Engineer: The target is a Nif11 domain-containing protein from Lentisphaerota: MSAEIARAFCVRMMTDEDFRAALAGVRETAEIDKIMADEKYSFTKDDLNKVVGEVVGHKLEEGELEKLVCGFYEEQMASGNPDACKVVVEWIRNLK

The starting nanobody, numbered sequentially along its chain, is: QVQLQESGGGLVQAGGSLRLSCAASGRTSSLNIVGWFRQAPGKEREFVATIRLSGGSTYYTDSVKGRFTISRDNAKNTVYLQMNSLKPDDTAVYYCAAVRFKVNLNTGPEFYAYWGQGTQVTVSS

Predicted structure:
Amino acid sequence: MSAEIARAFCVRMMTDEDFRAALAGVRETAEIDKIMADEKYSFTKDDLNKVVGEVVGHKLEEGELEKLVCGFYEEQMASGNPDACKVVVEWIRNLK
Amino acid sequence: QVQLQESGGGLVQAGGSLRLSCAASGRTSSLNIVGWFRQAPGKEREFVATIRLSGGSTYYTDSVKGRFTISRDNAKNTVYLQMNSLKPDDTAVYYCAAVRFKVNLNTGPEFYAYWGQGTQVTVSS
């Protein structure tokens, strides 16, 4: 089920610092697409919205998923890399 | 990196009380939620109680409501679980765990990145 895969991705994003760094370290969204394919992560944006909504305790509003994902990179942004989440956020916006 | 260390476990008779402590060290300023989970032999790890470090809001599993109280001392980077009216069914290894991100207070254990090594609580009849 793609919803189960989206949940596994969400767990990994929250618990695996190296995975978060790998996603943030790419130059363009196509590289994230390749990482997802290699890891066999296949899910829709709707799947991800549902899982994240469950985890945060409310239905996500427009733009909220992008803000939450960027929040994973707050330390990097505060320490001199303000664009740390840029490519990951662009990937989220284009998902599905 | 964050390290969590539980203390305060032990053997107690039914009806008794224990207070568990969870001391956090490392990059503790980034923590959002600290929680207690427990695991009895042969069972899955079970949610017990959580506290959001900002604001102090709490959540408890139904079986411990009214008996257990979670609290925090942010100055000491320590979270406590006061366990009163203990029952043999409360026997388990109790784990402290933490999340950096603002998630639902009752979020499942798979979303917690940091875990202590656990402290044994044994409640005799």
């Amino acid at each position: 089920m793609s919803a189960e895969i989206a949940r596994a991705f969400c767990v990994r994003m929250m618990t695996d610092e190296d995975f978060r760094a790998a996603l943030a370290g790419v130059r363009e969204t196509a590289e994230i697409d390749k990482i997802m394919a290699d890891e066999k992560y296949s899910f829709t944006k709707d799947d991800l919205n549902k899982v994240v909504g469950e985890v945060v305790g409310h239905k996500l509003e427009e733009g909220e998923l992008e803000k939450l994902v960027c929040g994973f990179y707050e330390e990097q942004m505060a320490s001199g890399n303000p664009d740390a989440c840029k490519v990951v956020v662009e990937w989220i916006r284009n998902l599905k | 990196q964050v390290q969590l260390q539980e203390s305060g476990g032990g053997l107690v008779q039914a009806g008794g009380s224990l207070r568990l402590s969870c001391a956090a060290s490392g990059r503790t300023s980034s923590l959002n939620i600290v929680g207690w989970f427990r695991q009895a032999p042969g069972k899955e790890r079970e949610f017990v109680a959580t506290i959001r470090l900002s604001g102090g809001s709490t959540y408890y599993t139904d079986s411990v409501k009214g008996r257990f109280t979670i609290s925090r001392d942010n100055a000491k980077n320590t979270v406590y679980l006061q366990m009163n009216s203990l029952k043999p069914d409360d026997t388990a290894v109790y784990y402290c765990a933490a999340v950096r991100f603002k998630v639902n207070l009752n979020t499942g254990p798979e979303f917690y990145a940091y875990w202590g090594q656990g402290t044994q609580v044994t409640v005799s009849s």

Analyst: All structures and binding outcomes here come from prediction, not measurement.

Engineer: Suppose F111T is introduced into the binder. What happens to its binding?

Analyst: It is predicted to weaken greatly. In CDR3, F111 rests against the target's R7, C10, V11, M14 and V55, a largely hydrophobic patch. With threonine, the binder has no reliable placement, probably because a small polar side chain cannot cover that surface.

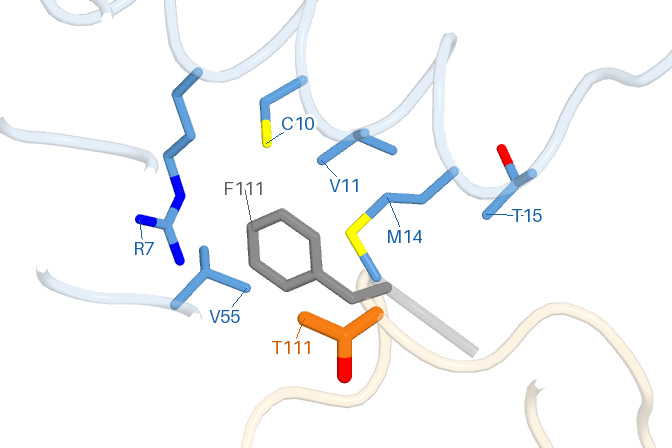
F111T overlaid on the earlier pose, with the old side chain gray, the new one orange, and target residues including C10, V11, M14 and V55 blue. Dashes in these pictures mark polar contacts in a single prediction; the discussion ignores those that don't recur across predictions.

Engineer: I need a binder at least as good as the running best. Does F101T clear that bar?

Analyst: No, it is predicted to fall far short. The binder's F101 lies against target M14 and F72, while threonine keeps only M14. Binder V103 also loses target M14, and binder A113 loses target T15, suggesting that the ring helps seat the rest of CDR3.

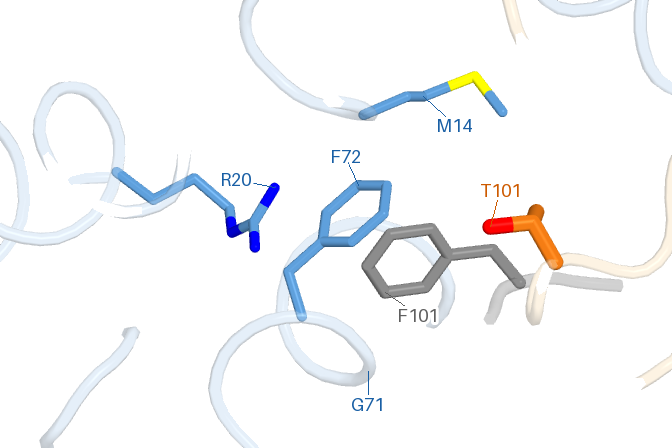
F101T beside target M14, R20, G71 and F72.

Engineer: Is a variant with F101Q, K102P and T107F predicted to bind more strongly?

Analyst: No, it appears to bind much more weakly. No dependable complex emerges. The binder's K102 and T107 only graze target V56 and V55, respectively. Losing the ring at 101 again may matter, though proline could also distort the loop.

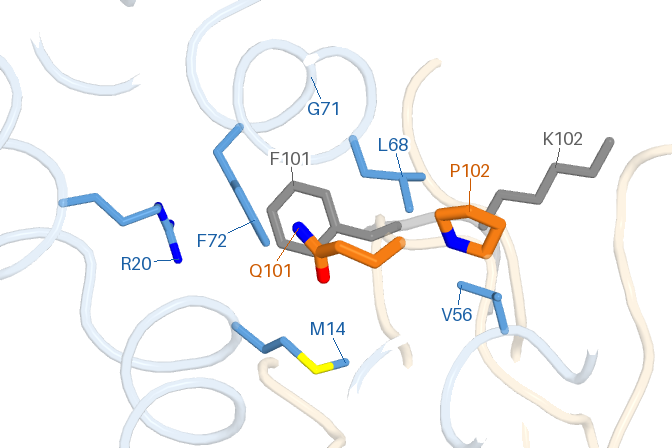
F101Q and K102P with target residues including M14, V56 and F72.

Engineer: What happens if R27K, F101I and Y112S go in together?

Analyst: Predicted binding drops sharply. Beforehand, R27 in CDR1 forms a salt bridge with target E75, and binder Y112 brushes target T15. Afterward, the binder's position is uncertain. Isoleucine is hydrophobic but may be a poor substitute for a flat ring against target F72, although this trial cannot separate the edits.

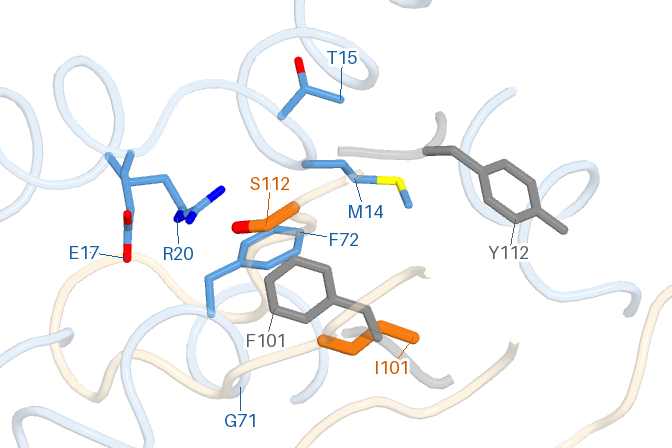
F101I and Y112S overlaid on the earlier pose, near target M14, T15 and F72.

Engineer: Does F111L at least match the running best?

Analyst: No, its predicted binding is far weaker. Leucine keeps the hydrophobic character, yet the binder no longer settles convincingly on the patch around target V11 and V55. That suggests the site needs phenylalanine's size or flat shape as well.

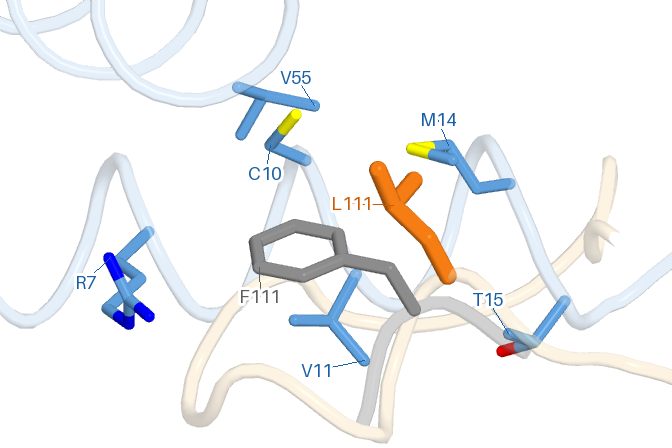
F111L overlaid on the earlier pose, among target R7, C10, V11, M14 and V55.

Engineer: Are S30W, V103L and F111L together expected to strengthen binding?

Analyst: No, they are expected to weaken it greatly. Binder S30 only skims target E75, while binder V103 sits against target M14 and V55. The variant cannot be placed reliably. F111L alone already does that, so this says little about the larger side chains at 30 and 103.

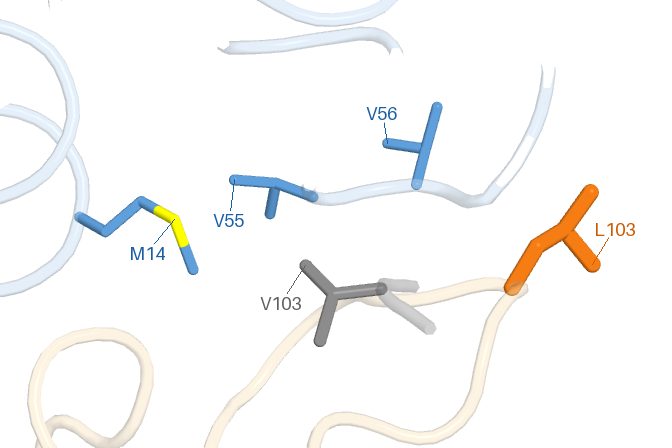
V103L overlaid on the earlier pose, beside target M14, V55 and V56.

Engineer: Suppose the binder takes T107L, F111N and A113V. What follows?

Analyst: Binding is predicted to weaken severely. Polar asparagine replaces the ring that covers the target's hydrophobic patch, and no trustworthy arrangement remains. That is a plausible cause, but the changes at binder A113, against target T15, and binder T107, near target V55, could contribute.

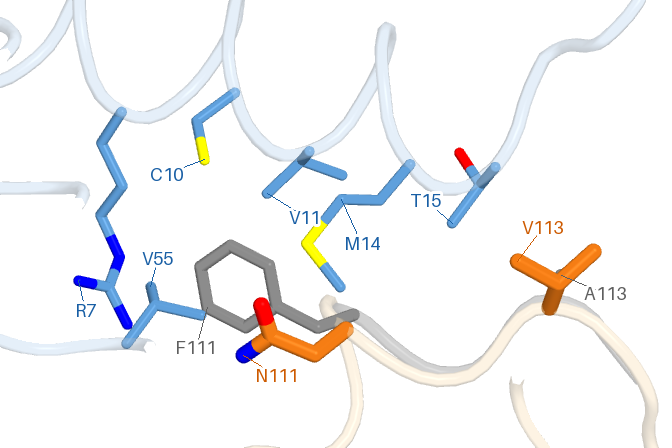
F111N and A113V overlaid on the earlier pose, with target V11, M14, T15 and V55.

Engineer: Does V103P hold up against the running best?

Analyst: No, it falls far below in the predictions. The valine contacts target M14 and V55, whereas the proline variant finds no convincing fit. Proline removes a backbone NH and restricts the loop, which might disturb the neighboring backbone hydrogen bond between binder N104 and target V55.

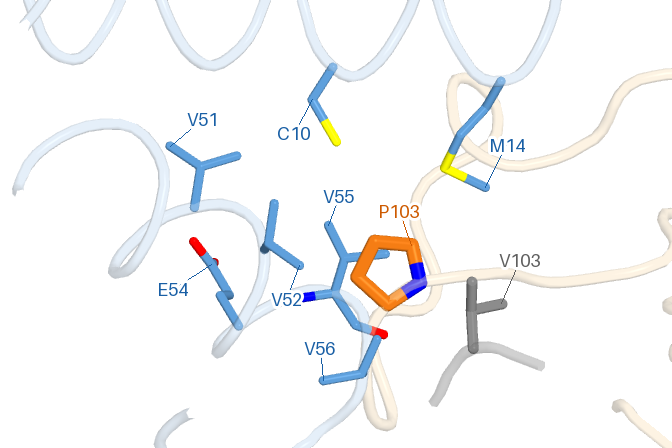
V103P overlaid on the earlier pose, with target residues including M14, V55 and V56.

Engineer: Is the N104S, E110M and A113K variant predicted to bind more tightly?

Analyst: No, it appears far weaker, and its placement is unresolved. Binder E110 forms a salt bridge with target R7 and leans on target V11; methionine cannot supply that charge. Lysine adds bulk by target T15, while serine could in principle keep the backbone bond to target V55. No single edit can be blamed.

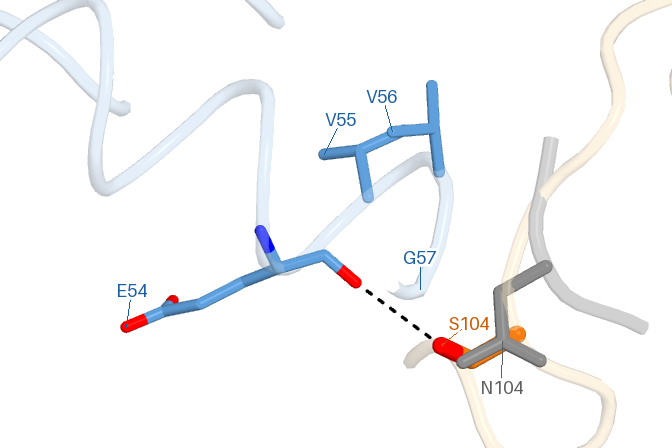
N104S beside target E54, V55, V56 and G57.

Engineer: What would V99I do to binding?

Analyst: It is predicted to improve it, and this variant becomes the running best. Valine and isoleucine both make only glancing contact with target M14, but binder F101 gains contact with target R20. The extra methyl group may adjust how CDR3 sits, though the contacts at 99 do not themselves explain the gain.

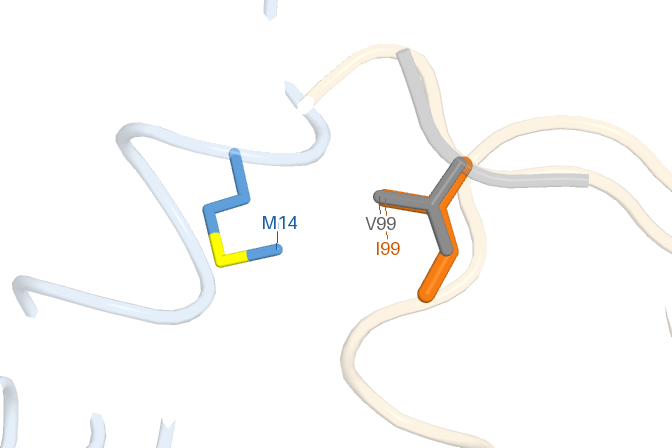
V99I beside target M14.

Engineer: With V99I carried forward, does adding N32S, G108P and A113Q clear the bar?

Analyst: Yes, it is predicted to surpass the running best, and all three edits are kept. Where alanine touches target T15, binder Q113 lies against target M14 and hydrogen bonds to its backbone and to target Q76. Binder P108 newly grazes target R7 and may stiffen the loop, while position 32 has no steady contact before or after.

The binder's R27 and R100 lose their salt bridges to target E75. R27 instead bonds to the backbone of target E75 and Q76 and touches A78, and binder F101 leaves target M14. Glutamine's reach and amide group offer a plausible explanation, but no variant isolates that edit.

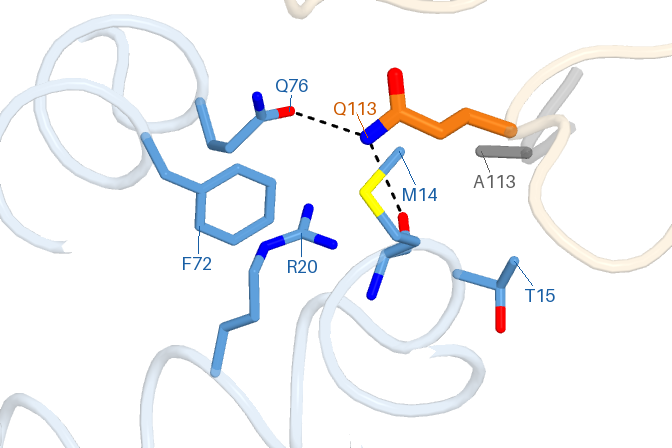
A113Q with target M14, T15, R20, F72 and Q76.

Engineer: On that new running best, is V103D predicted to bind more strongly?

Analyst: No, it appears to bind far more weakly. Aspartate still touches target V55, and binder F111 even gains target V51, so lost contacts do not explain it. The likely cost is stripping water from a charged group beside a hydrophobic surface.

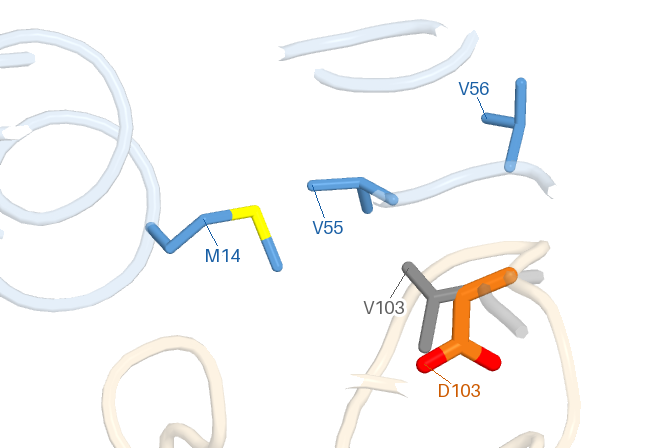
V103D beside target M14, V55 and V56.

Engineer: Suppose R27K, R100P and N104Q are introduced. How does binding respond?

Analyst: It is expected to weaken. Binder K27 trades arginine's backbone bonds and contact with target A78 for a salt bridge to target E75. Binder R100 lies along target E75 and Q76, with a backbone hydrogen bond to the latter, and proline loses all of this. Binder Q113 also loses its hydrogen bonds.

Binder Q104 keeps the bond to target V55 and adds one to the backbone of target E54, while binder F101 and F111 regain target M14. Those gains apparently do not compensate.

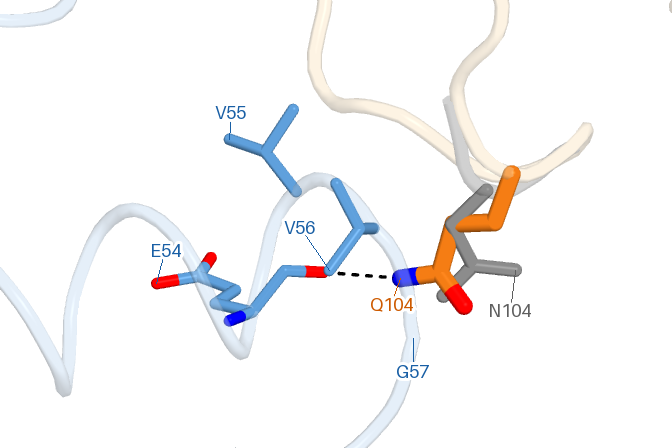
N104Q beside target E54, V55, V56 and G57.

Engineer: Is a variant with R27D, R100S and N104L at least as good as the running best?

Analyst: No, it is predicted to be far worse. Binder D27 loses steady contact, perhaps repelled by target E75, and binder S100 only brushes target Q76. Binder Q113 loses its bond to that glutamine too. Binder L104 retains the backbone bond to target V55, so the damage more likely lies around target E75 and Q76.

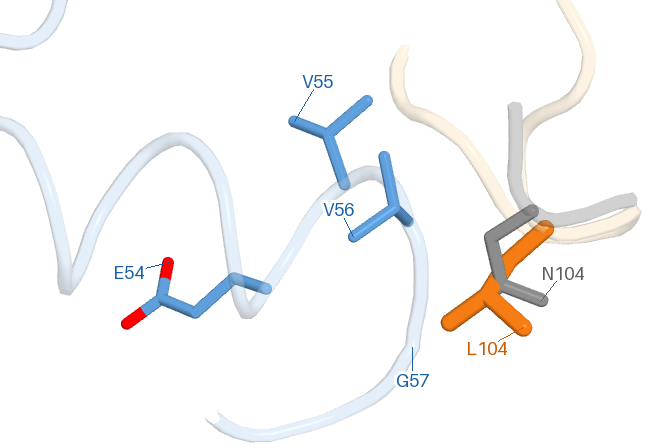
N104L with target E54, V55, V56 and G57.

Engineer: Is F111V predicted to strengthen binding?

Analyst: No, it appears to weaken it greatly. In the running best, the ring spans target R7, C10, V11 and V55. With valine there is no reliable bound arrangement, presumably because it is too short to fill that space.

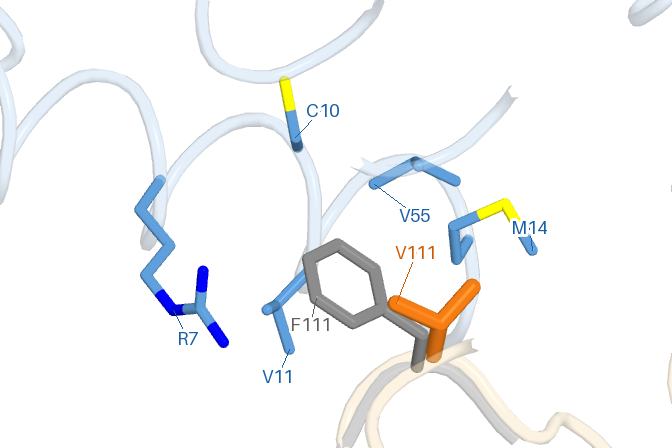
F111V overlaid on the earlier pose, among target R7, C10, V11, M14 and V55.

Engineer: What happens with I99L, N104R and F111Y?

Analyst: Predicted binding falls steeply. Binder Y111 stays on the patch, exchanging target R7 for M14, but its hydroxyl may be costly to bury. Binder L99 loses the light touch on target M14, and binder R104 keeps the backbone bond to target V55. Binder R27 reverts to a salt bridge with target E75, giving up its backbone bonds. Any of the edits could contribute.

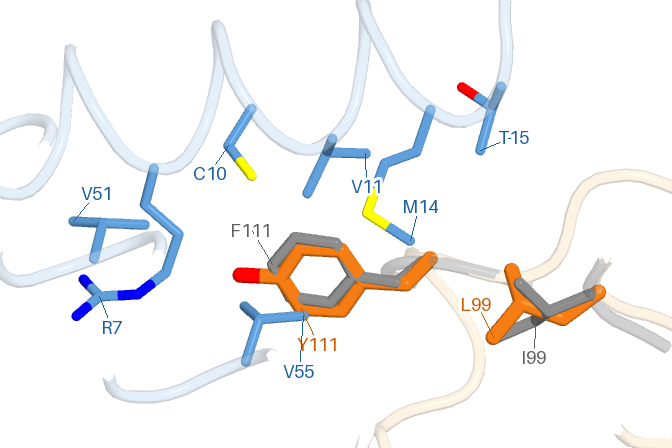
F111Y and I99L with target residues including R7, V11, M14 and V55.

Engineer: Do G55S, V103I and P108G in the binder meet the bar?

Analyst: No, the prediction falls far short, with no dependable placement. Binder G55, in CDR2, has no steady target contact to lose. Isoleucine might crowd target V55, and glycine might loosen the loop near target R7, but their effects cannot be separated.

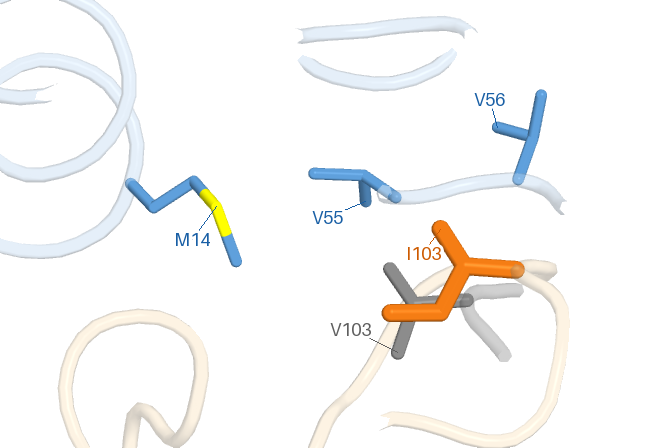
V103I beside target M14, V55 and V56.

Engineer: Which design is best overall?

Analyst: The one carrying V99I, N32S, G108P and A113Q, which is predicted to be far better than the start and has a confidently modelled interface: QVQLQESGGGLVQAGGSLRLSCAASGRTSSLSIVGWFRQAPGKEREFVATIRLSGGSTYYTDSVKGRFTISRDNAKNTVYLQMNSLKPDDTAVYYCAAIRFKVNLNTPPEFYQYWGQGTQVTVSS

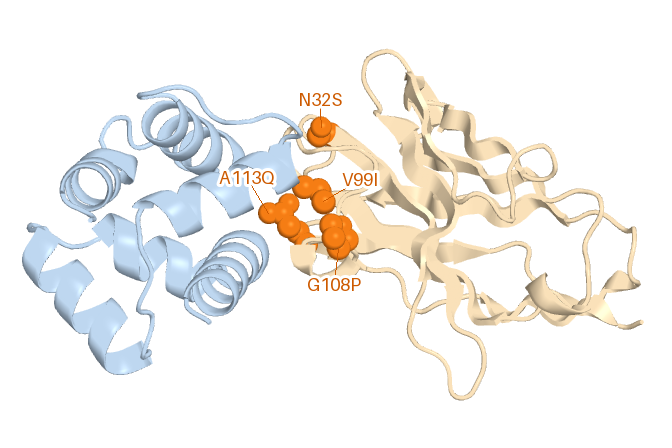
The final complex, with the target pale blue, the binder pale orange and side chains that differ from the start as orange spheres.

Engineer: What does this target want from a binder?

Analyst: The predictions favor a hydrophobic CDR3 center: F111 against target R7, C10, V11 and V55, F101 against target L68 and F72, and a compact V103 on target V55. Isoleucine is preferred to valine at binder position 99, perhaps indirectly.

Around that center, they favor polar contacts. Binder E110 pairs with target R7, the arginines at 27 and 100 engage target E75 and Q76, and Q113, which arrives with S32 and P108, links target M14 and Q76. Binder position 104 bonds to target V55 through its backbone, a contact several side chains preserve, though no variant replacing the asparagine comes out ahead.

The predictions argue against smaller side chains at binder position 111, threonine at 101, and aspartate or proline at 103. Tyrosine at 111 and replacing E110 or the two arginines also look unfavorable, though that evidence comes only from combined edits.